A nanobody against a helical surface of a NADAR family protein

A protein surface that mixes hydrocarbon with charge poses a double problem: a binder must cover the greasy side chains without stranding their charged neighbours away from water. The site considered here, on a NADAR family protein from Staphylococcaceae, is of this kind. It is largely helical, includes the end of the chain, and sets phenylalanine, isoleucine and leucine among lysine, arginine and glutamate.

Target sequence: MSERKIMENDKYVGFLGCEFSNFYKCSFELKGITFDSSEKAFMYCKAMLFNDKEIAEMILKSKSVKECKRLGRKVRNYDDKIWNENKEKYMRIILFKKFSSDEKLKNMLLNTGNKIIVECAPFDKEWGIGIDVDDLMNGKKWKGKNKLGKVLMIVRELIREV

Starting nanobody (VHH): EVQLVESGGGLVQPGGSLRLSCAASGFTSSFYRMGWFRQAPGQEREFVALIRSNGGSTDYSDSAKGRFTISRDNAKNTVYLQMNSLKPEDTGVYFCAARVLIIVMLQLTIQWYWGQGTQVTVSS

Structure prediction before any mutation:
């Protein structure tokens, strides 16, 4: 389990293993179902997109975020193009529900101001930036896509507007 | 489905007051703001005030600050605009408006809804 880190400078809020993480244990509702992590909701949406109701049910019953991730890799009839076209849309809805559900989480997101939010996951260049928090704070440039940070910034703005 | 019904407009002398009401129904989302825009003859519709559905935070145009007060009765789903120290320049049609966050085709979208408007005329 990653150590909780959240650090900021004038430009960035860099994080790992904290409330912004998809692994963070929380409580929010999506379409009448209560989820205890955004990772569980994300993998559930994946299974349902490909009509894998067996895997979807197993995900709902899972006891850990690691199990949710493992089950998500087993979704049958998976098509990479279809998933890539939809996954960020799902993440936007999921994270809006998560960060709107709890005043502490909502305020934590809003308190990032207008800074660039980045997931400092050294081993993930798709959802993170591919460098750790300390390297970011020391000015190291990054090339990861930062999809999680981008969705968080979109959600930050949507919460302000409503 | 969303319906916004204004009332309270009328003719008033300069320096007078009016209270506008907007009764709302049909929202499918708890994430919205309601408020008022106005349109003077020959002018584009302009922002007056908005109030958030929860928490009650408010936004005002520069022309409204200090003279107009927006408020909300949550039990009645009704938003009010108290307009004081009215000037001829305030004359126009006042529209109730709602800015609502909805989901369309897996996209979070801001949708605007409008009432039919109520006439406010400030003239001696």
């Amino acid at each position: 389990m990653s150590e909780r880190k959240i650090m900021e400078n004038d430009k960035y809020v860099g994080f790992l293993g904290c409330e912004f993480s998809n692994f963070y244990k929380c409580s929010f509702e999506l379409k009448g179902i209560t989820f205890d992590s955004s990772e569980k909701a994300f993998m559930y949406c994946k299974a349902m997109l490909f009509n894998d109701k067996e895997i979807a049910e197993m995900i709902l019953k899972s006891k850990s975020v690691k199990e949710c991730k493992r089950l998500g890799r087993k979704v049958r009839n998976y098509d990479d193009k279809i998933w890539n076209e939809n996954k960020e849309k799902y993440m936007r809805i999921i994270l809006f529900k998560k960060f709107s559900s709890d005043e502490k989480l909502k305020n934590m997101l809003l308190n990032t101001g207008n800074k660039i939010i980045v997931e400092c996951a050294p081993f993930d260049k798709e959802w993170g930036i591919g460098i750790d928090v300390d390297d970011l704070m020391n000015g190291k440039k990054w090339k990861g896509k930062n999809k999680l940070g981008k969705v968080l910034m979109i959600v930050r703005e949507l919460i302000r507007e409503v | 489905e969303v319906q916004l019904v204004e009332s309270g407009g009328g003719l008033v002398q300069p320096g007078g007051s009016l209270r506008l009401s907007c009764a709302a129904s049909g929202f499918t989302s708890s994430f919205y703001r309601m408020g008022w825009f106005r349109q003077a003859p020959g002018q584009e519709r302009e922002f007056v005030a908005l109030i958030r559905s929860n928490g009650g935070s408010t936004d005002y145009s520069d022309s409204a600050k200090g003279r107009f007060t927006i408020s909300r009765d949550n039990a009645k789903n009704t938003v009010y605009l108290q307009m004081n120290s009215l000037k001829p320049e305030d004359t126009g049609v006042y529209f109730c408006a709602a800015r609502v966050l909805i989901i369309v085709m897996l996209q979070l979208t801001i949708q605007w809804y409008w009432g039919q408007g109520t006439q406010v005329t400030v003239s001696s």

Residues are numbered sequentially along each chain, not by an antibody convention. Every structure and binding outcome here is computed, and none is measured.

In the starting design, Phe31 of the first binding loop, CDR1, lies against the target's Phe96, Ser100 and Val162. The binder's Arg33, Arg52 and Arg99 donate hydrogen bonds to the target backbone from Ile159 to Glu161. In CDR3, Leu101, Ile103, Leu106 and Leu108 cover the surface around the target's Ile93. Each mutant is made from the best design so far, called the working design, and compared with it.

1. Predicted binding, given tyrosine in place of Arg52, drops. This CDR2 arginine hydrogen-bonds to the backbone of the target's Ile159 and Arg160 and rests on Val162, although it sits near the like charge of Lys106. The mutant has no reliable modelled pose, so poor accommodation of the rigid ring is only an inference. Arginine stays.

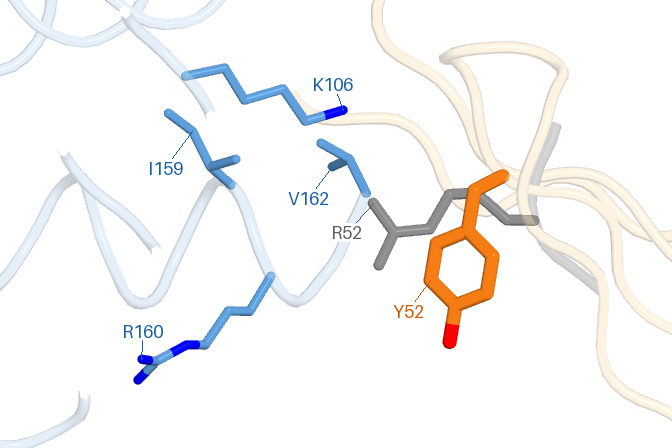
Tyrosine in place of Arg52, with the old side chain gray, the new one orange, and the target's Lys106, Ile159, Arg160 and Val162 blue. Each close-up shows one of several predicted models, with close polar atoms joined by dashes; only those that persist from model to model count as bonds in the text.

2. Carrying tyrosine in place of Gln107, the binder forms a predicted interaction that about matches that of the working design. The CDR3 glutamine only grazes the target's Lys89, whereas tyrosine lies against it and adds a hydrogen bond. Such a bond may merely replace one to water, and the edit is not kept.

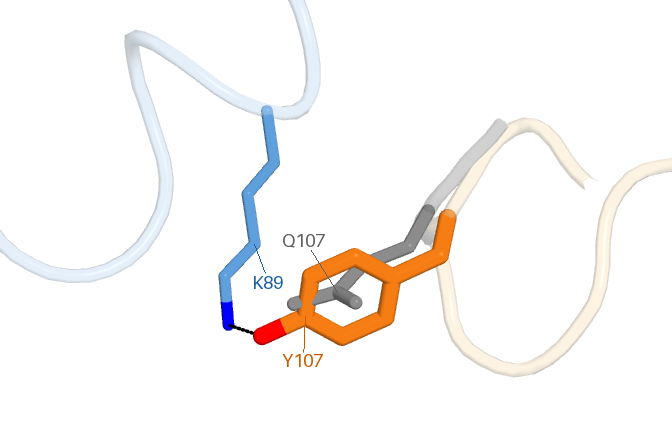
Tyrosine in place of Gln107, beside the target's Lys89.

3. The modelled complex suggests that leucine in place of Ile110 tightens binding. Isoleucine at this CDR3 position scarcely reaches the target's Glu161 and Val162, while leucine settles against Leu158 and Glu161. Moving the branch outward by a carbon probably improves the fit. Elsewhere, the binder's Arg52 is no longer close to the target's Lys106, and the binder's Arg99 loses its backbone hydrogen bond. Leu110 enters the working design.

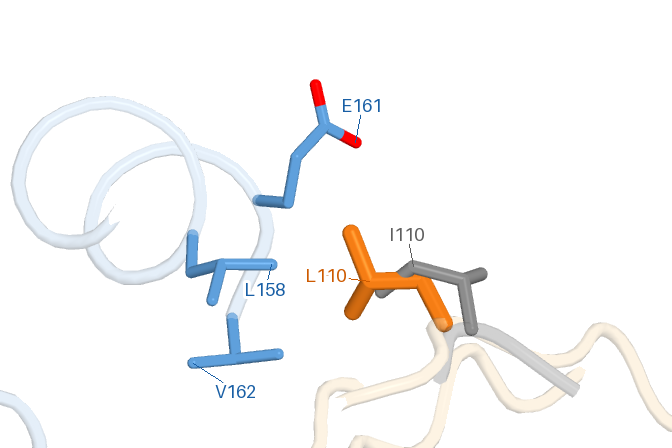
Leucine in place of Ile110, with the target's Leu158, Glu161 and Val162.

4. If serine is put in place of Arg52, binding is likely to be comparable. The arginine's hydrogen bonds to the target backbone disappear and the binder shifts, so that its Tyr32 takes over from its Phe31 against the target's Phe96. Either the new packing compensates or those bonds contribute little. The working design is unchanged.

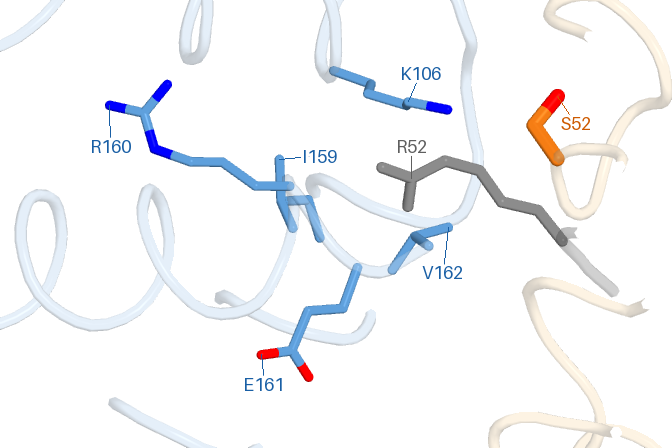
Serine in place of Arg52, with the target's Lys106 and Ile159 through Val162.

5. With valine in place of Leu108, the predicted interaction is undermined. Leucine spans the target's Arg92, Ile93 and Leu158, and valine retains only the latter two. The shorter side chain seems unable to fill the space, so leucine remains.

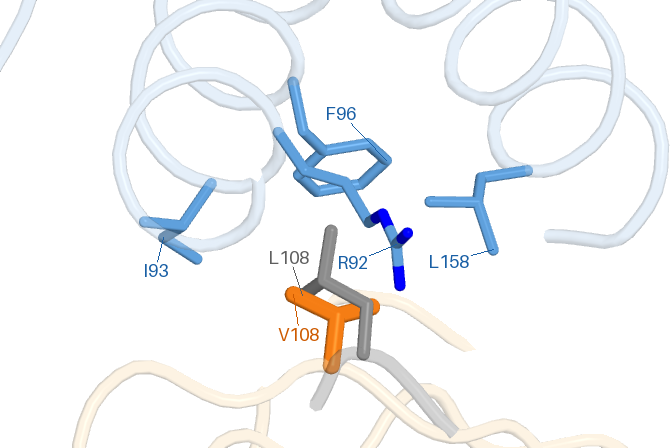
Valine in place of Leu108, among the target's Arg92, Ile93, Phe96 and Leu158.

6. Leucine in place of Ile103 is likely an even exchange. Both isomers rest on the target's Ile93, which suggests that the position of the branch matters little here. The edit is not carried forward.

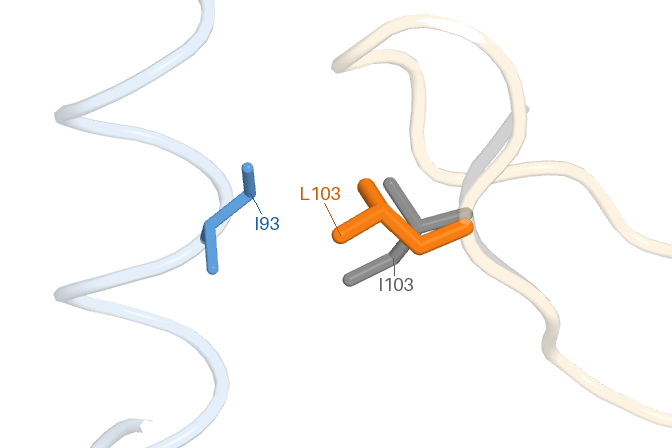
Leucine in place of Ile103, next to the target's Ile93.

7. Given leucine in place of Phe31, computed binding falls. The ring lies across the target's Phe96, Lys97, Ser100 and Val162, whereas the mutant cannot be placed with confidence. Hydrophobicity alone may be no substitute for a broad, flat face. Phenylalanine is retained.

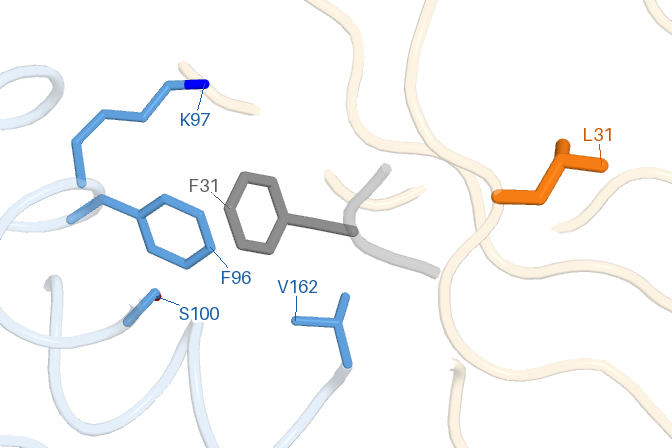
Leucine in place of Phe31, laid onto the earlier design's pose, with the target's Phe96, Lys97, Ser100 and Val162.

8. Carrying asparagine in place of Leu106, the binder is predicted to interact far more weakly than the working design does. Leucine covers the target's Lys89, Tyr90 and Ile93, and no dependable pose emerges for the mutant. Asparagine is similar in size, so the likely cost is that of burying an amide against hydrocarbon. The edit is discarded.

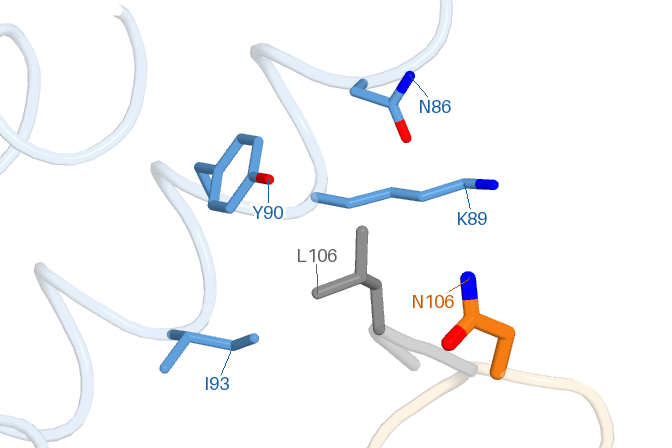
Asparagine in place of Leu106, laid onto the earlier design's pose, with the target's Asn86, Lys89, Tyr90 and Ile93.

9. The modelled complex suggests that lysine in place of Phe31 loosens binding. Lysine gives up the target's Phe96, Lys97 and Ser100 and only brushes Val162, while the binder's Arg33 and Arg52 lose hydrogen bonds to the target backbone. A flexible cation is plausibly ill suited to a spot beside the target's Lys97. The working design stands.

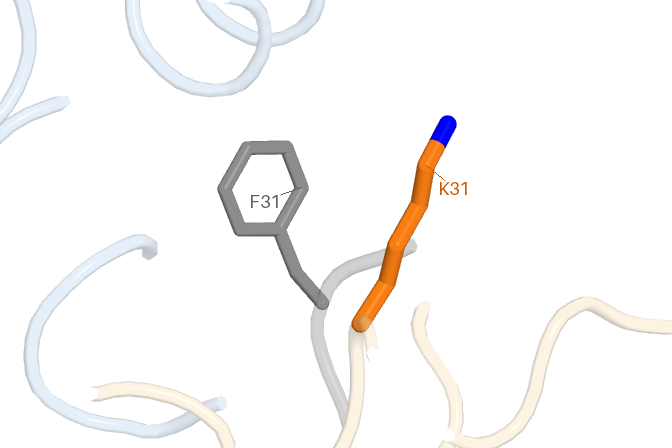
Lysine in place of Phe31, with the old binder laid onto the new pose.

10. If tyrosine stands in place of Phe31, binding is likely to be better. Both rings touch the target's Phe96, Lys97, Ser100 and Val162, so the contacts do not explain the gain. The hydroxyl may suit the polar edge of this patch. Tyr31 joins Leu110 in the working design.

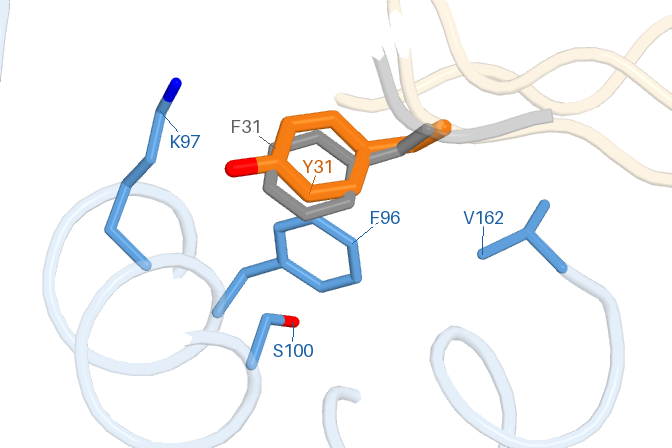
Tyrosine in place of Phe31, with the target's Phe96, Lys97, Ser100 and Val162.

11. With proline in place of Leu108, the computed interaction is weakened. Proline still meets the target's Arg92, Ile93 and Leu158, but neighbouring contacts rearrange, and the binder's Leu106 leaves the target's Lys89. Its ring restricts the backbone and may distort the loop. Leucine is kept.

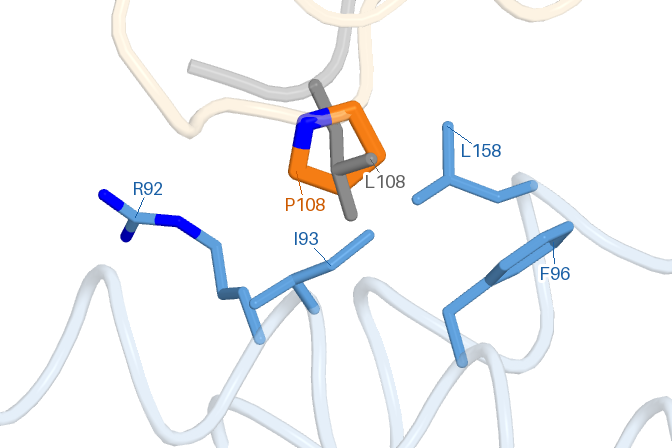
Proline in place of Leu108, with the target's Arg92, Ile93, Phe96 and Leu158.

12. Glycine in place of Met105 is likely an improvement. This CDR3 methionine has no lasting contact, and glycine only skims the target's Ile93. The binder's Leu106, however, gains the target's Asn86 and Ile93 as the binder's Ile103 lets go of the latter, and Tyr31 in CDR1 now hydrogen-bonds to the target's Lys97. Glycine's backbone freedom may let the loop seat better. The working design takes up Gly105.

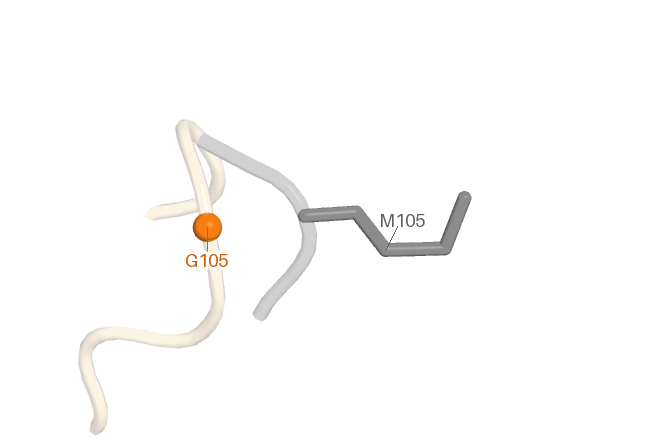
Glycine in place of Met105, with no target residue near enough to be drawn.

13. Predicted binding, given methionine in place of Leu110, declines. Methionine keeps the target's Leu158 and Glu161 and even adds Val162, so lost contact is not the explanation. Ordering a more flexible side chain may cost more than the extra reach returns. Leucine stays.

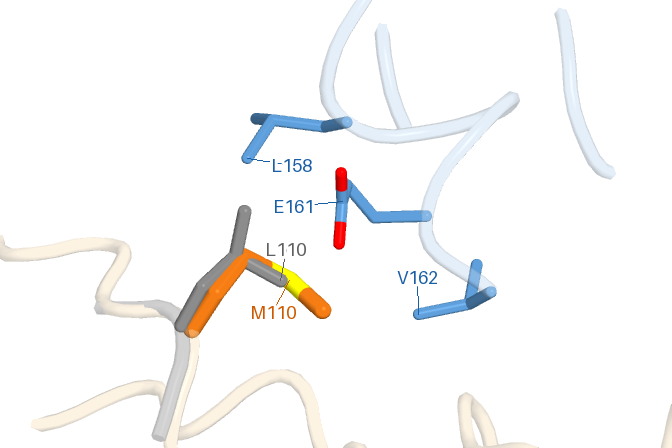
Methionine in place of Leu110, with the target's Leu158, Glu161 and Val162.

14. Carrying lysine in place of Tyr31, the binder forms a modelled interaction far weaker than that of the working design. Packing against the target's Phe96 and Lys97 is lost along with the hydrogen bond, leaving a glancing touch on Val162. This again points to a need for the ring, and the edit is dropped.

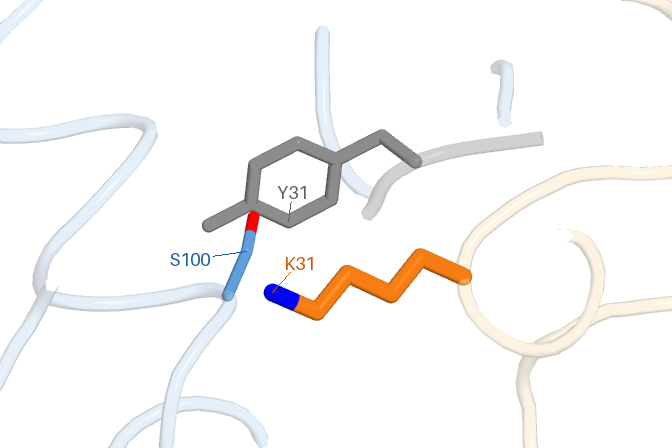
Lysine in place of Tyr31, with the old binder laid onto the new pose and the target's Ser100 drawn.

15. The modelled complex suggests that serine in place of Arg52, now alongside Tyr31 and Gly105, leaves binding about the same. Hydrogen bonds to the backbone of the target's Ile159, Arg160 and Val162 vanish, this time with no new contacts elsewhere. Their net worth therefore appears small, perhaps because arginine must shed water to form them. The working design keeps arginine.

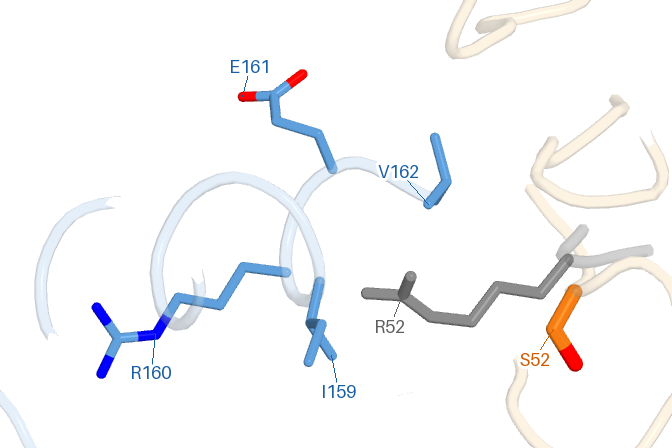
Serine in place of Arg52, with the target's Ile159 through Val162.

16. If asparagine is put in place of Tyr31, binding is likely to be much poorer. Asparagine touches the target's Ser100 instead of Phe96 and Lys97, and the binder's Leu106 and Leu110 lose some packing too. A polar group without the aromatic face seems insufficient. Tyrosine remains.

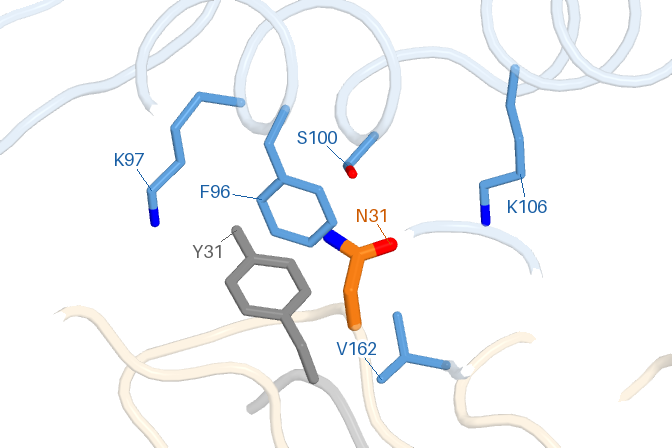
Asparagine in place of Tyr31, with the target's Phe96, Lys97, Ser100, Lys106 and Val162.

17. With lysine in place of Asn54, the predicted interaction is essentially undisturbed. The CDR2 asparagine hardly reaches the target's Glu103 and Lys106, and lysine finds no steady partner, presumably remaining in solvent. The edit is not adopted.

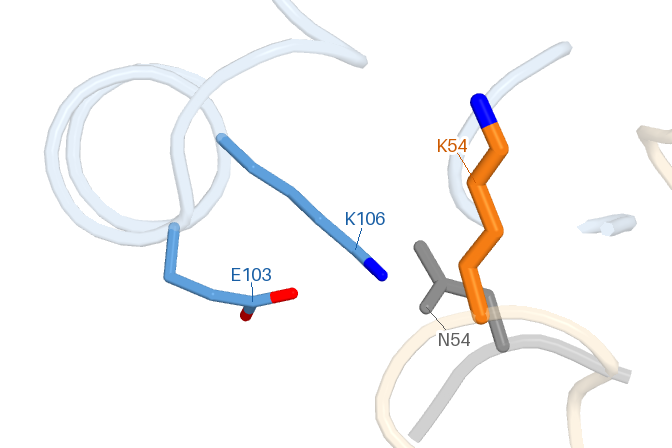
Lysine in place of Asn54, with the target's Glu103 and Lys106.

18. Proline in place of Leu108, now in the loop containing Gly105, is likely a large setback. Leucine lies against the target's Arg92, Ile93 and Leu158, while the mutant yields no trustworthy pose. Shorter reach and a constrained backbone are again plausible causes. Leucine is retained.

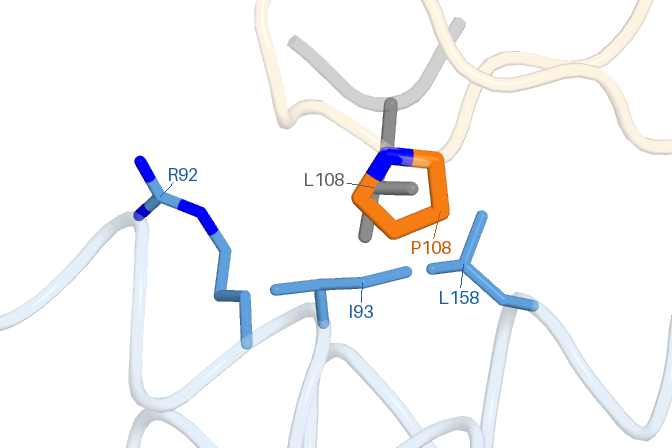
Proline in place of Leu108, with the target's Arg92, Ile93 and Leu158.

The best design overall carries tyrosine in place of Phe31, glycine in place of Met105 and leucine in place of Ile110. It is predicted to bind far better than the starting design, with moderate confidence in the modelled interface.

Final sequence: EVQLVESGGGLVQPGGSLRLSCAASGFTSSYYRMGWFRQAPGQEREFVALIRSNGGSTDYSDSAKGRFTISRDNAKNTVYLQMNSLKPEDTGVYFCAARVLIIVGLQLTLQWYWGQGTQVTVSS

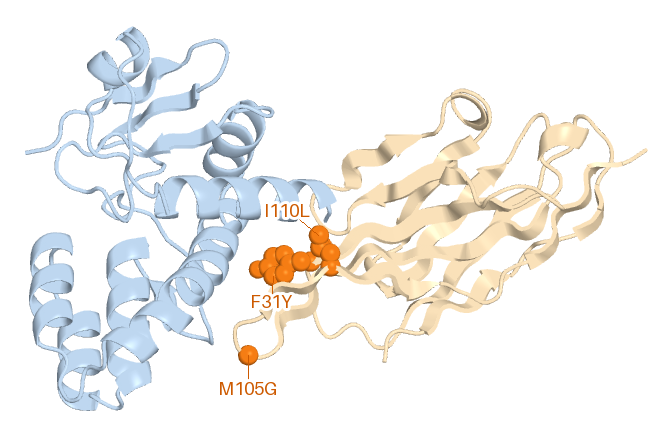
The whole final complex, with the target pale blue, the binder pale orange and the side chains that differ from the start as orange spheres.

The predictions favor a binder that meets this target with well-fitted nonpolar side chains. Position 31 calls for an aromatic ring against the target's Phe96 and Lys97, preferably tyrosine, which can also hydrogen-bond to the lysine. In CDR3, leucine is the best residue tried at 106, over the target's Tyr90 and Ile93; at 108, against its Arg92, Ile93 and Leu158; and at 110, against its Leu158 and Glu161. Glycine is favored at 105, apparently for how it lets its neighbours sit.

Polar contacts at binder positions 52 and 107 bring little predicted benefit, and positions 54 and 103 tolerate the edits tried. The predictions disfavor a nonaromatic residue at 31, tyrosine at 52, a polar amide at 106, valine or proline at 108, and isoleucine or methionine at 110.